# Mutating an antibody Fv against an FHA domain-containing protein

The target was an FHA domain-containing protein from Agaricomycetes.

Target sequence: MKAPVLVLLPLDDSFLYSEEITLPKSGHVKIGRSCGLATIPDDAHVYFDSEVLSRKHAEVWAKDGKIFIKDTESYNGTFVNGKRLSVEDKASEPCELNSGDFVEFGIDVLGEGGATVHRKISARVICEM

Starting Fv, numbered sequentially along each chain: VH: EVQLQQSGTVLARPGTSVKMSCKASGYTFTDFYMHWVKQRPGQGLEWIGSIKPKNGKTNYKQKFKGKAKLTAVTSASTAYMEVNSLTNEDSAVYYCTRDLDGTALAYWGQGTLVTVSA VL: DIQMTQTTSSLSASLGDRVTIGCRASQDIRKSVNWYQQKPDGAVRLLIYYARYLHSGVPSRFSGSGSGTHFSLTISNLEQEDIGTYFCHQKIGGRQTFGSGTKLEIK

The predicted pose of the binder on its target:
């Protein structure tokens, strides 16, 4: 049987390349901020080069024919369809993802004059089962 | 049903301007970028730029900066493009098209033919 | 700018044929390619997005594939209504470009 795939398509050019995340039969894929030279990609991690993400920001996994996400105590939050999953520095309960949902990691940081200095990561979700 | 209805054919003289319209229906006009695409006779498609009606943010291909001006009137669910200083090279069909989640251009107007001749 | 190349400018096929239209990107764009159909009357519609997903209402005889720099659109069981010009398109970082198009005619 084919492994489930979570596809994250960039919204508003918040990141350049779409992410295709193959979800293993067991275990979670971790999502977080890259840590420069020490960051080595593997099948269990997805990294974004973003100042507004925590290094341990969120996790995604497949279970019982469904795809789930949870916030893992991020500072700036994980949002599904505009709803923040948990308060700052607290892990969330699992949230099911469906095709057509959108996910946001972090928040926009505004500078002097109201211009955005750091952008949140925003993505449209496609679930391939 | 998403529909984009564009204004009619324009016959224009060199050196003048044209302003064309794209009236949207069947979706929340302010939620999506509206894009404009040029096609000269017998040629391919060329992206001009986009506008987000909610906040008026525009993006232009470099060659069209200063040449095309994109605006939107949210109360009328209508996007506009004005092309100035017309030359023969501006003779084309101009399409408006609505963004699909930032990935693709999902819905297209019927096009506005602009013919520039002395 | 990322160039999208469709080396075949026109092709002719018979009803019921399987037709494949190619597109090459000047750099790796992963799967960020879309396909459009332009009918002879000028009407344009989206067929395929993100290299392989069918847009709503598009017949399943259309399919897309590819990754990196090489992409294809396949039309199985060609029908009369499939006459038109097919364009590939990339949308990376807000800078968009189209291929030059492939005109499809029925013998």
């Amino acid at each position: 049987m084919k492994a489930p795939v979570l596809v994250l398509l960039p919204l508003d050019d918040s990141f350049l390349y779409s992410e295709e995340i193959t979800l293993p039969k067991s275990g979670h894929v971790k999502i977080g901020r890259s840590c420069g030279l020490a960051t080595i990609p593997d099948d269990a991690h997805v990294y974004f080069d973003s100042e507004v993400l925590s290094r341990k920001h969120a996790e995604v996994w497949a279970k019982d024919g469904k795809i789930f996400i949870k916030d893992t105590e991020s500072y700036n939050g994980t949002f599904v369809n505009g709803k923040r999953l948990s308060v700052e520095d607290k892990a969330s309960e699992p949230c099911e993802l469906n095709s057509g949902d959108f996910v946001e990691f972090g928040i926009d940081v505004l500078g002097e004059g109201g211009a955005t200095v750091h952008r949140k990561i925003s993505a449209r979700v496609i679930c391939e089962m | 049903e998403v529909q984009l209805q564009q204004s009619g054919t324009v016959l224009a003289r060199p050196g003048t301007s044209v302003k064309m319209s794209c009236k949207a229906s069947g979706y929340t006009f302010t939620d999506f970028y509206m894009h404009w695409v040029k096609q000269r006779p017998g040629q391919g498609l060329e992206w001009i730029g986009s506008i987000k009606p909610k906040n008026g943010k525009t993006n232009y291909k470099q060659k069209f900066k200063g040449k095309a001006k994109l605006t939107a009137v949210t109360s009328a669910s209508t996007a506009y493009m004005e092309v100035n200083s017309l030359t023969n090279e501006d003779s084309a069909v101009y399409y408006c098209t609505r963004d699909l989640d930032g990935t693709a251009l999902a819905y297209w107007g019927q096009g506005t033919l602009v013919t520039v001749s002395a | 700018d990322i160039q999208m190349t469709q080396t075949t400018s026109s092709l002719s096929a018979s009803l019921g044929d399987r037709v494949t239209i190619g597109c090459r990107a000047s750099q790796d764009i992963r799967k960020s390619v879309n396909w459009y159909q332009q009918k002879p009357d000028g009407a344009v519609r989206l067929l395929i997005y993100y290299a392989r997903y069918l847009h709503s209402g598009v017949p399943s005889r259309f399919s897309g594939s590819g990754s990196g720099t090489h992409f294809s659109l396949t039309i199985s069981n060609l029908e009369q209504e499939d006459i038109g010009t097919y364009f590939c398109h990339q949308k990376i970082g807000g800078r968009q470009t189209f291929g030059s198009g492939t005109k499809l005619e029925i013998k």

All structures and binding changes described here were predicted by computation, not observed in experiments.

Round 1. VH Tyr33→Lys / VL Tyr53→Phe changed a VH residue that grazed target Asp12 and a VL residue that packed against target Ile126 and Glu128, hydrogen-bonding to the latter. The pair was predicted to tighten binding and became the parent. VH Lys33 formed salt bridges with target Asp12 and Asp13. VL Phe53 lost the hydrogen bond but kept its packing and added target Val7, while VL Tyr49 gained contact with target Leu9. Either charge pairing or better hydrophobic packing could have accounted for the gain.

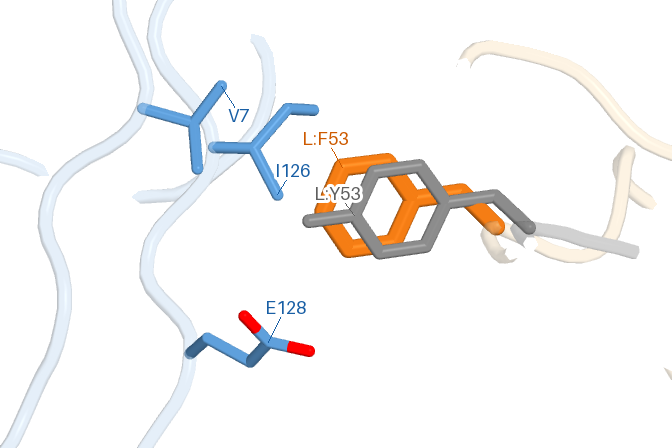
VL Tyr53→Phe is shown beside target Val7, Ile126 and Glu128, with the old side chain gray, the new one orange and target residues blue. In every panel, a dashed line is a polar contact in that particular model; the text goes by what most predictions agree on, which may be fewer bonds.

Round 2. VH Asp31→Asn altered a CDR-H1 residue with no steady target contact. In predicted binding, it was neither a gain nor a loss, and the parent stayed. Asparagine made no steady contact either, so the charge here probably mattered little.

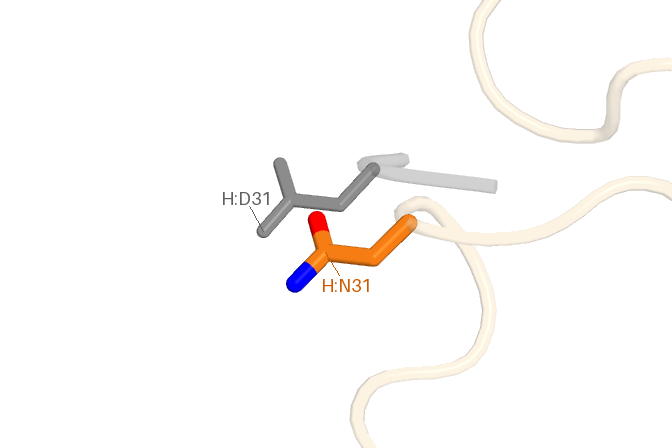
VH Asp31→Asn is shown, with no target residue near enough to draw.

Round 3. VL Lys31→Phe replaced a CDR-L1 lysine that lay against target Glu20 and formed a salt bridge with it. The model saw a large loss for binding, and the mutation was dropped. The variant could not be placed confidently on the target. A likely reason was that a bulky, uncharged ring could not pair with the carboxylate.

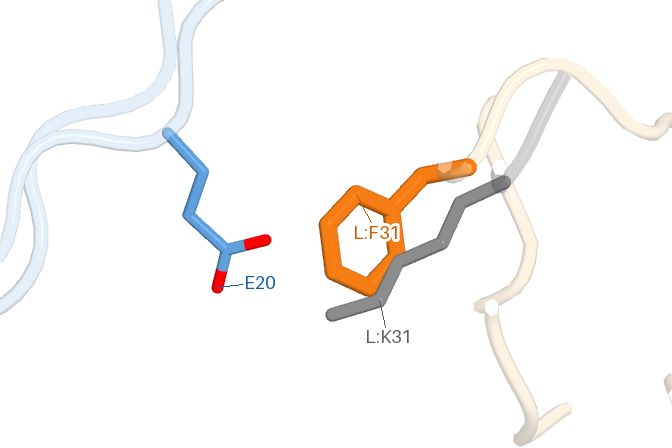
VL Lys31→Phe is shown beside target Glu20.

Round 4. VL Arg30→Phe changed the neighboring residue, which rested on target Tyr17. Given this mutation, the Fv was expected to bind far worse, so arginine stayed. No reliable complex emerged. Although aromatic rings can stack, this site may have depended on arginine's reach or on its cationic group meeting the tyrosine ring.

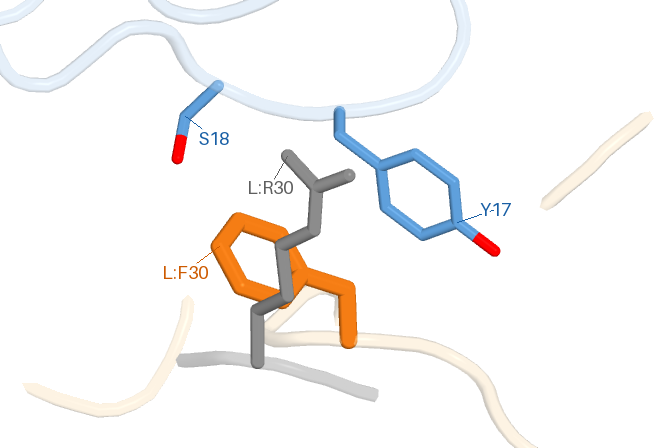
VL Arg30→Phe is shown beside target Tyr17 and Ser18.

Round 5. VL Phe53→Gly removed the CDR-L2 ring that covered target Val7, Ile126 and Glu128. This variant was computed to bind much more weakly than the parent and was discarded. Its position on the target was uncertain. Since both tyrosine and phenylalanine had supported an interface, the ring's packing probably mattered more than the hydroxyl, and glycine offered neither.

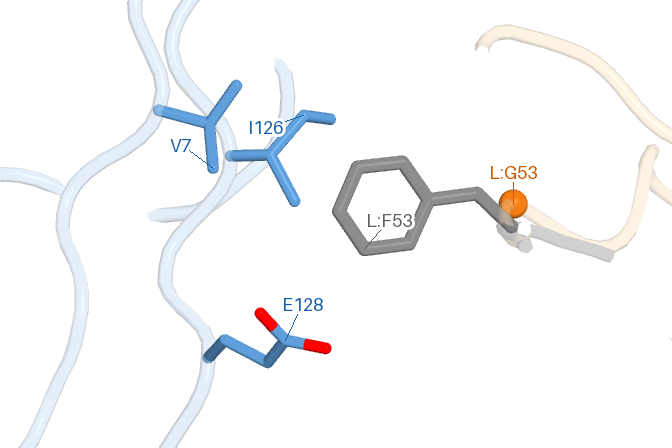
VL Phe53→Gly, overlaid on the parent's pose, is shown with target Val7, Ile126 and Glu128.

Round 6. VH Asp101→Gly / VL Arg30→Lys / VL Arg52→Met changed residues in separate loops. VH Asp101 had touched target Leu11 and formed a salt bridge with target Arg124, VL Arg30 had met target Tyr17, and VL Arg52 had bridged target Glu20 and Glu128. The combination severely compromised predicted affinity and was not kept. No dependable pose was found. Removing charge partners on both chains was a plausible cause, though no single mutation could be blamed.

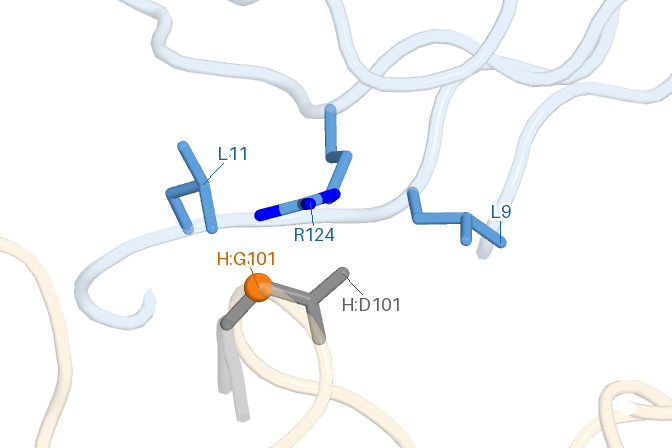
VH Asp101→Gly is shown with target Leu9, Leu11 and Arg124.

Round 7. In VL Arg30→Lys / Tyr50→Trp / Gly93→Ala, the arginine had contacted target Tyr17, and the glycine had brushed target Asp13 and Leu16. The tyrosine had packed against target Val7, Leu9, Ser18 and Glu20, hydrogen-bonding to Glu20. Adding these mutations was expected to make binding far weaker, and the parent stood. The model could not settle on a complex. Tryptophan may have fitted poorly where tyrosine supplied both a ring and a hydroxyl, but the other mutations could also have contributed.

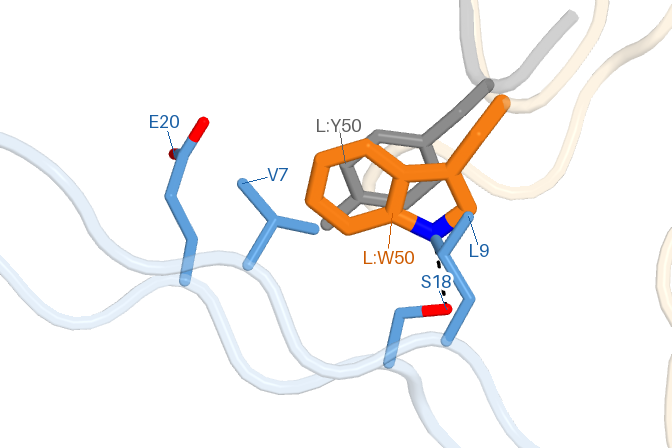
VL Tyr50→Trp is shown with target Val7, Leu9, Ser18 and Glu20.

Round 8. VL Gly94→Lys added a side chain to CDR-L3 where glycine only skimmed target Asp13. In modelled binding it was an improvement, and it was carried forward. Lysine also made only marginal contact with Asp13, so the contacts did not explain the gain. A loose attraction to the acidic target loop was one possibility.

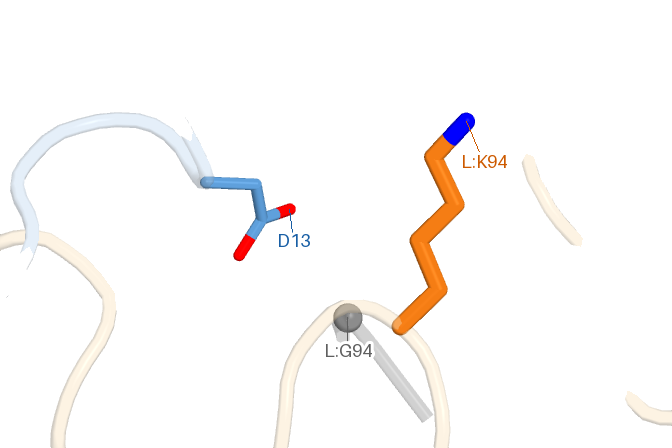
VL Gly94→Lys is shown beside target Asp13.

Round 9. VH Thr103→Ile changed a CDR-H3 residue lying at the edge of target Leu9 and Pro10. The prediction was a loss for binding, and threonine stayed. Isoleucine packed against target Leu9, but VL Tyr49 lost its own contact there. In this loop setting, the new contact seemed to come at the expense of an existing one.

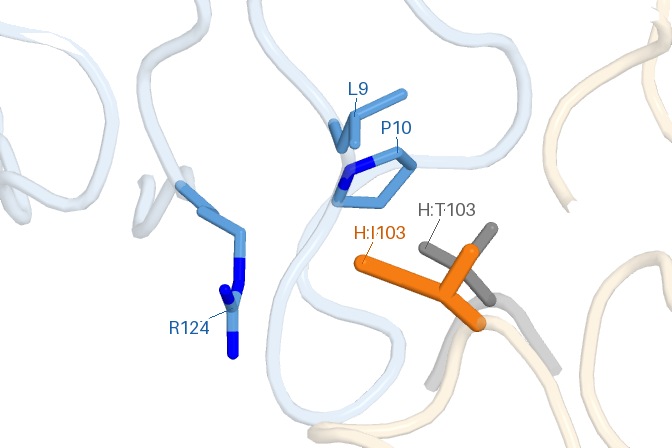
VH Thr103→Ile is shown with target Leu9, Pro10 and Arg124.

Round 10. VH Asp101→Ser / VL Arg30→Tyr / VL Tyr50→His revisited familiar positions. The aspartate had contacted target Leu11 and paired with Arg124, and the arginine had leaned on target Tyr17. The tyrosine had covered target Val7, Leu9 and Ser18 while hydrogen-bonding to Glu20. With these mutations, the Fv was expected to bind far worse, and they were rejected. No trustworthy arrangement emerged. Serine lacked the charge to pair with target Arg124 and histidine offered less hydrophobic surface, but their effects were not separated from that of VL Tyr30.

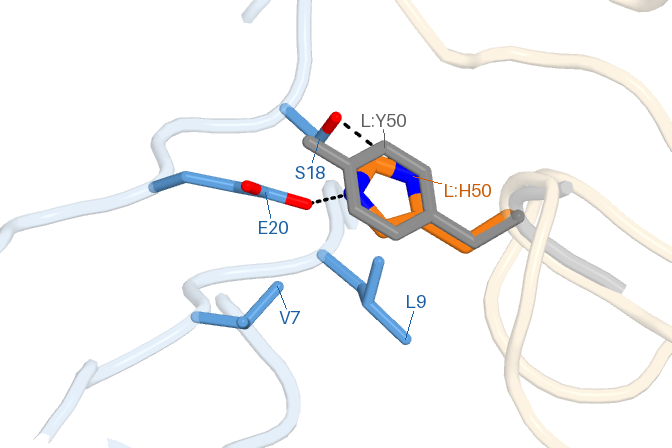
VL Tyr50→His is shown with target Val7, Leu9, Ser18 and Glu20.

Round 11. VH Asp101→Pro / Thr103→Ile replaced the aspartate that touched target Leu11 and bridged Arg124, along with the threonine bordering target Leu9 and Pro10. This variant was computed to bind much more weakly, leaving the parent unchanged. Its pose was unresolved. Isoleucine alone had already been unfavorable in this parent, and proline probably added to the cost by leaving target Arg124 without an acidic partner.

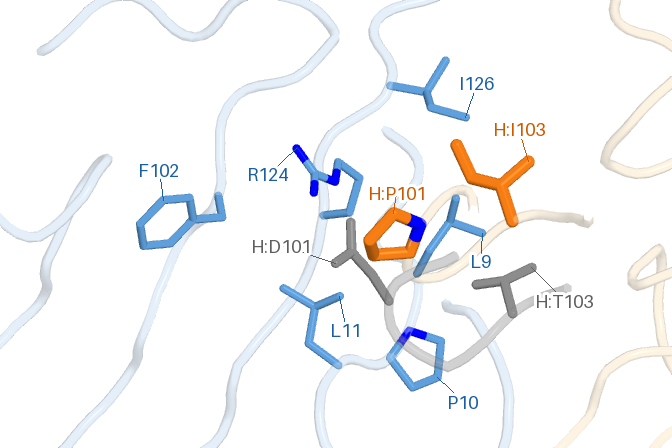
VH Asp101→Pro / Thr103→Ile is shown with target Leu9, Pro10, Leu11, Phe102, Arg124 and Ile126.

Round 12. VH Gly102→Arg / VL Tyr49→Asn changed a glycine that grazed target Pro10 and a framework tyrosine that packed against target Leu9. The pair sharply compromised predicted affinity and was set aside. The Fv could not be positioned with confidence. Arginine may have crowded CDR-H3, or the small, polar asparagine may have left target Leu9 poorly covered.

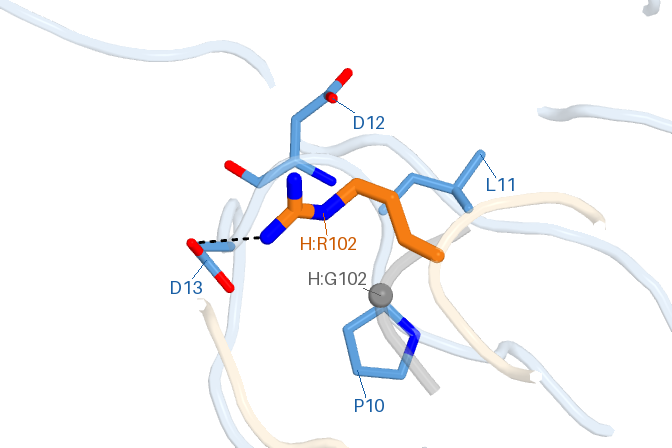
VH Gly102→Arg is shown with target Pro10, Leu11, Asp12 and Asp13.

Round 13. VH Leu100→Glu / Asp101→Pro / Ala104→Gly all fell in CDR-H3. Only the aspartate had steady contacts, touching target Leu11 and bridging target Arg124. Adding these mutations was predicted to make binding tighter, and this variant became the parent. VH Glu100 took over the salt bridge to Arg124, and the backbone of VH Pro101 hydrogen-bonded to the same arginine. VH Gly104 made no steady contact, and VH Lys52 lost a salt bridge to target Asp12. The contrast with rounds 6, 10 and 11 suggested that the aspartate was replaceable when another acid took its role, although no mutation here was tested alone.

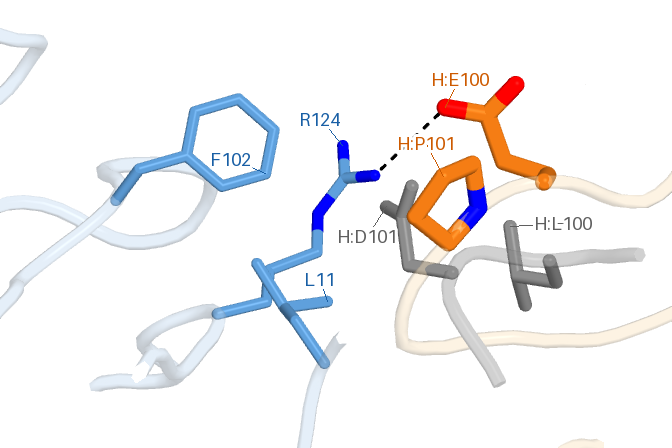
VH Leu100→Glu / Asp101→Pro is shown with target Leu11, Phe102 and Arg124.

Round 14. VH Asp31→Ser / VH Lys33→Tyr / VL Lys94→Asn replaced an aspartate with no steady contact and lysines that, in this parent, only brushed target Asp13. In predicted binding, the set was neither a step forward nor a step back, so the parent was retained. VH Ser31 stayed clear of the target, VH Tyr33 grazed target Asp12, and VL Asn94 grazed target Asp13. Neither lysine appeared essential in this setting, though opposing effects could have cancelled.

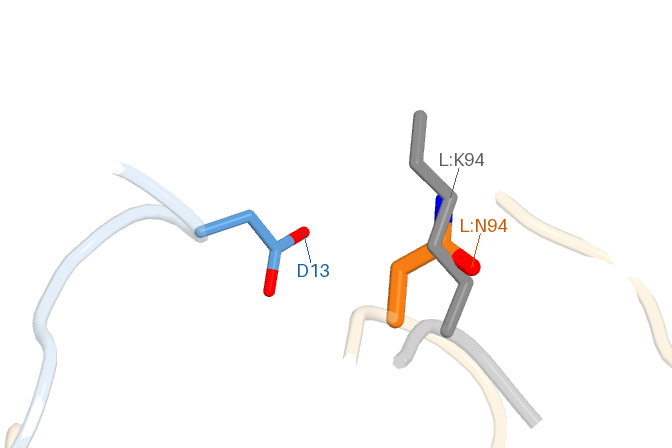
VL Lys94→Asn is shown beside target Asp13.

Round 15. VH Thr103→Ile was tried again, with the threonine now lightly touching target Arg124. The model saw a gain for binding, and the mutation was kept. Isoleucine packed against Arg124, and VH Lys52 regained its salt bridge to target Asp12. The remodelled loop apparently directed isoleucine toward the arginine, where it no longer competed with VL Tyr49 for target Leu9 as in round 9.

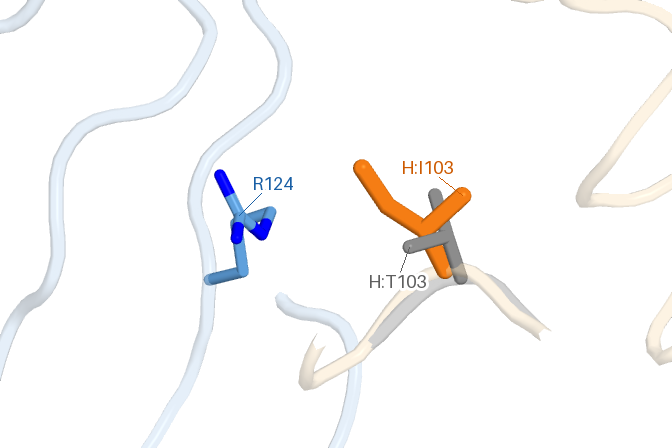
VH Thr103→Ile is shown beside target Arg124.

The best design carried VH Tyr33→Lys / Leu100→Glu / Asp101→Pro / Thr103→Ile / Ala104→Gly and VL Tyr53→Phe / Gly94→Lys. It was predicted to bind far better than the starting Fv, with a confidently modelled interface.

Final Fv: VH: EVQLQQSGTVLARPGTSVKMSCKASGYTFTDFKMHWVKQRPGQGLEWIGSIKPKNGKTNYKQKFKGKAKLTAVTSASTAYMEVNSLTNEDSAVYYCTRDEPGIGLAYWGQGTLVTVSA VL: DIQMTQTTSSLSASLGDRVTIGCRASQDIRKSVNWYQQKPDGAVRLLIYYARFLHSGVPSRFSGSGSGTHFSLTISNLEQEDIGTYFCHQKIGKRQTFGSGTKLEIK

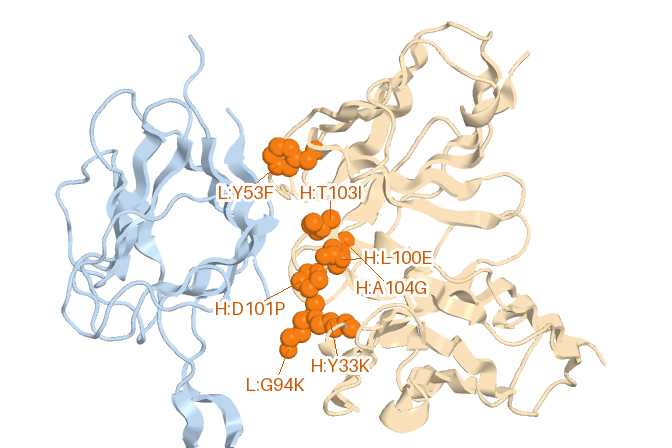
The final complex is shown with the target pale blue, the Fv pale orange and side chains that differ from the start as orange spheres.

The predictions favored aromatic cover over target Val7, Leu9 and Ile126, supplied by VL Tyr49, Tyr50 and Phe53. Around target Glu20 and Glu128 they favored the positive charges of VL Lys31 and Arg52, with a hydrogen bond from VL Tyr50 to Glu20. Target Tyr17 was met by VL Arg30 and Ile92. Target Arg124 was best served by an acid, a backbone hydrogen bond and hydrophobic packing, from VH Glu100, Pro101 and Ile103 respectively. VH Lys52 and VL Lys94 met target Asp12 and Asp13, although the need for positive charge there was less certain.

The predictions disfavored phenylalanine at VL 30 or 31, loss of the ring at VL 53, and combinations that left target Arg124 without an acid or replaced VL Tyr49, Tyr50 or Arg52. They favored isoleucine at VH 103 only once the surrounding loop had changed.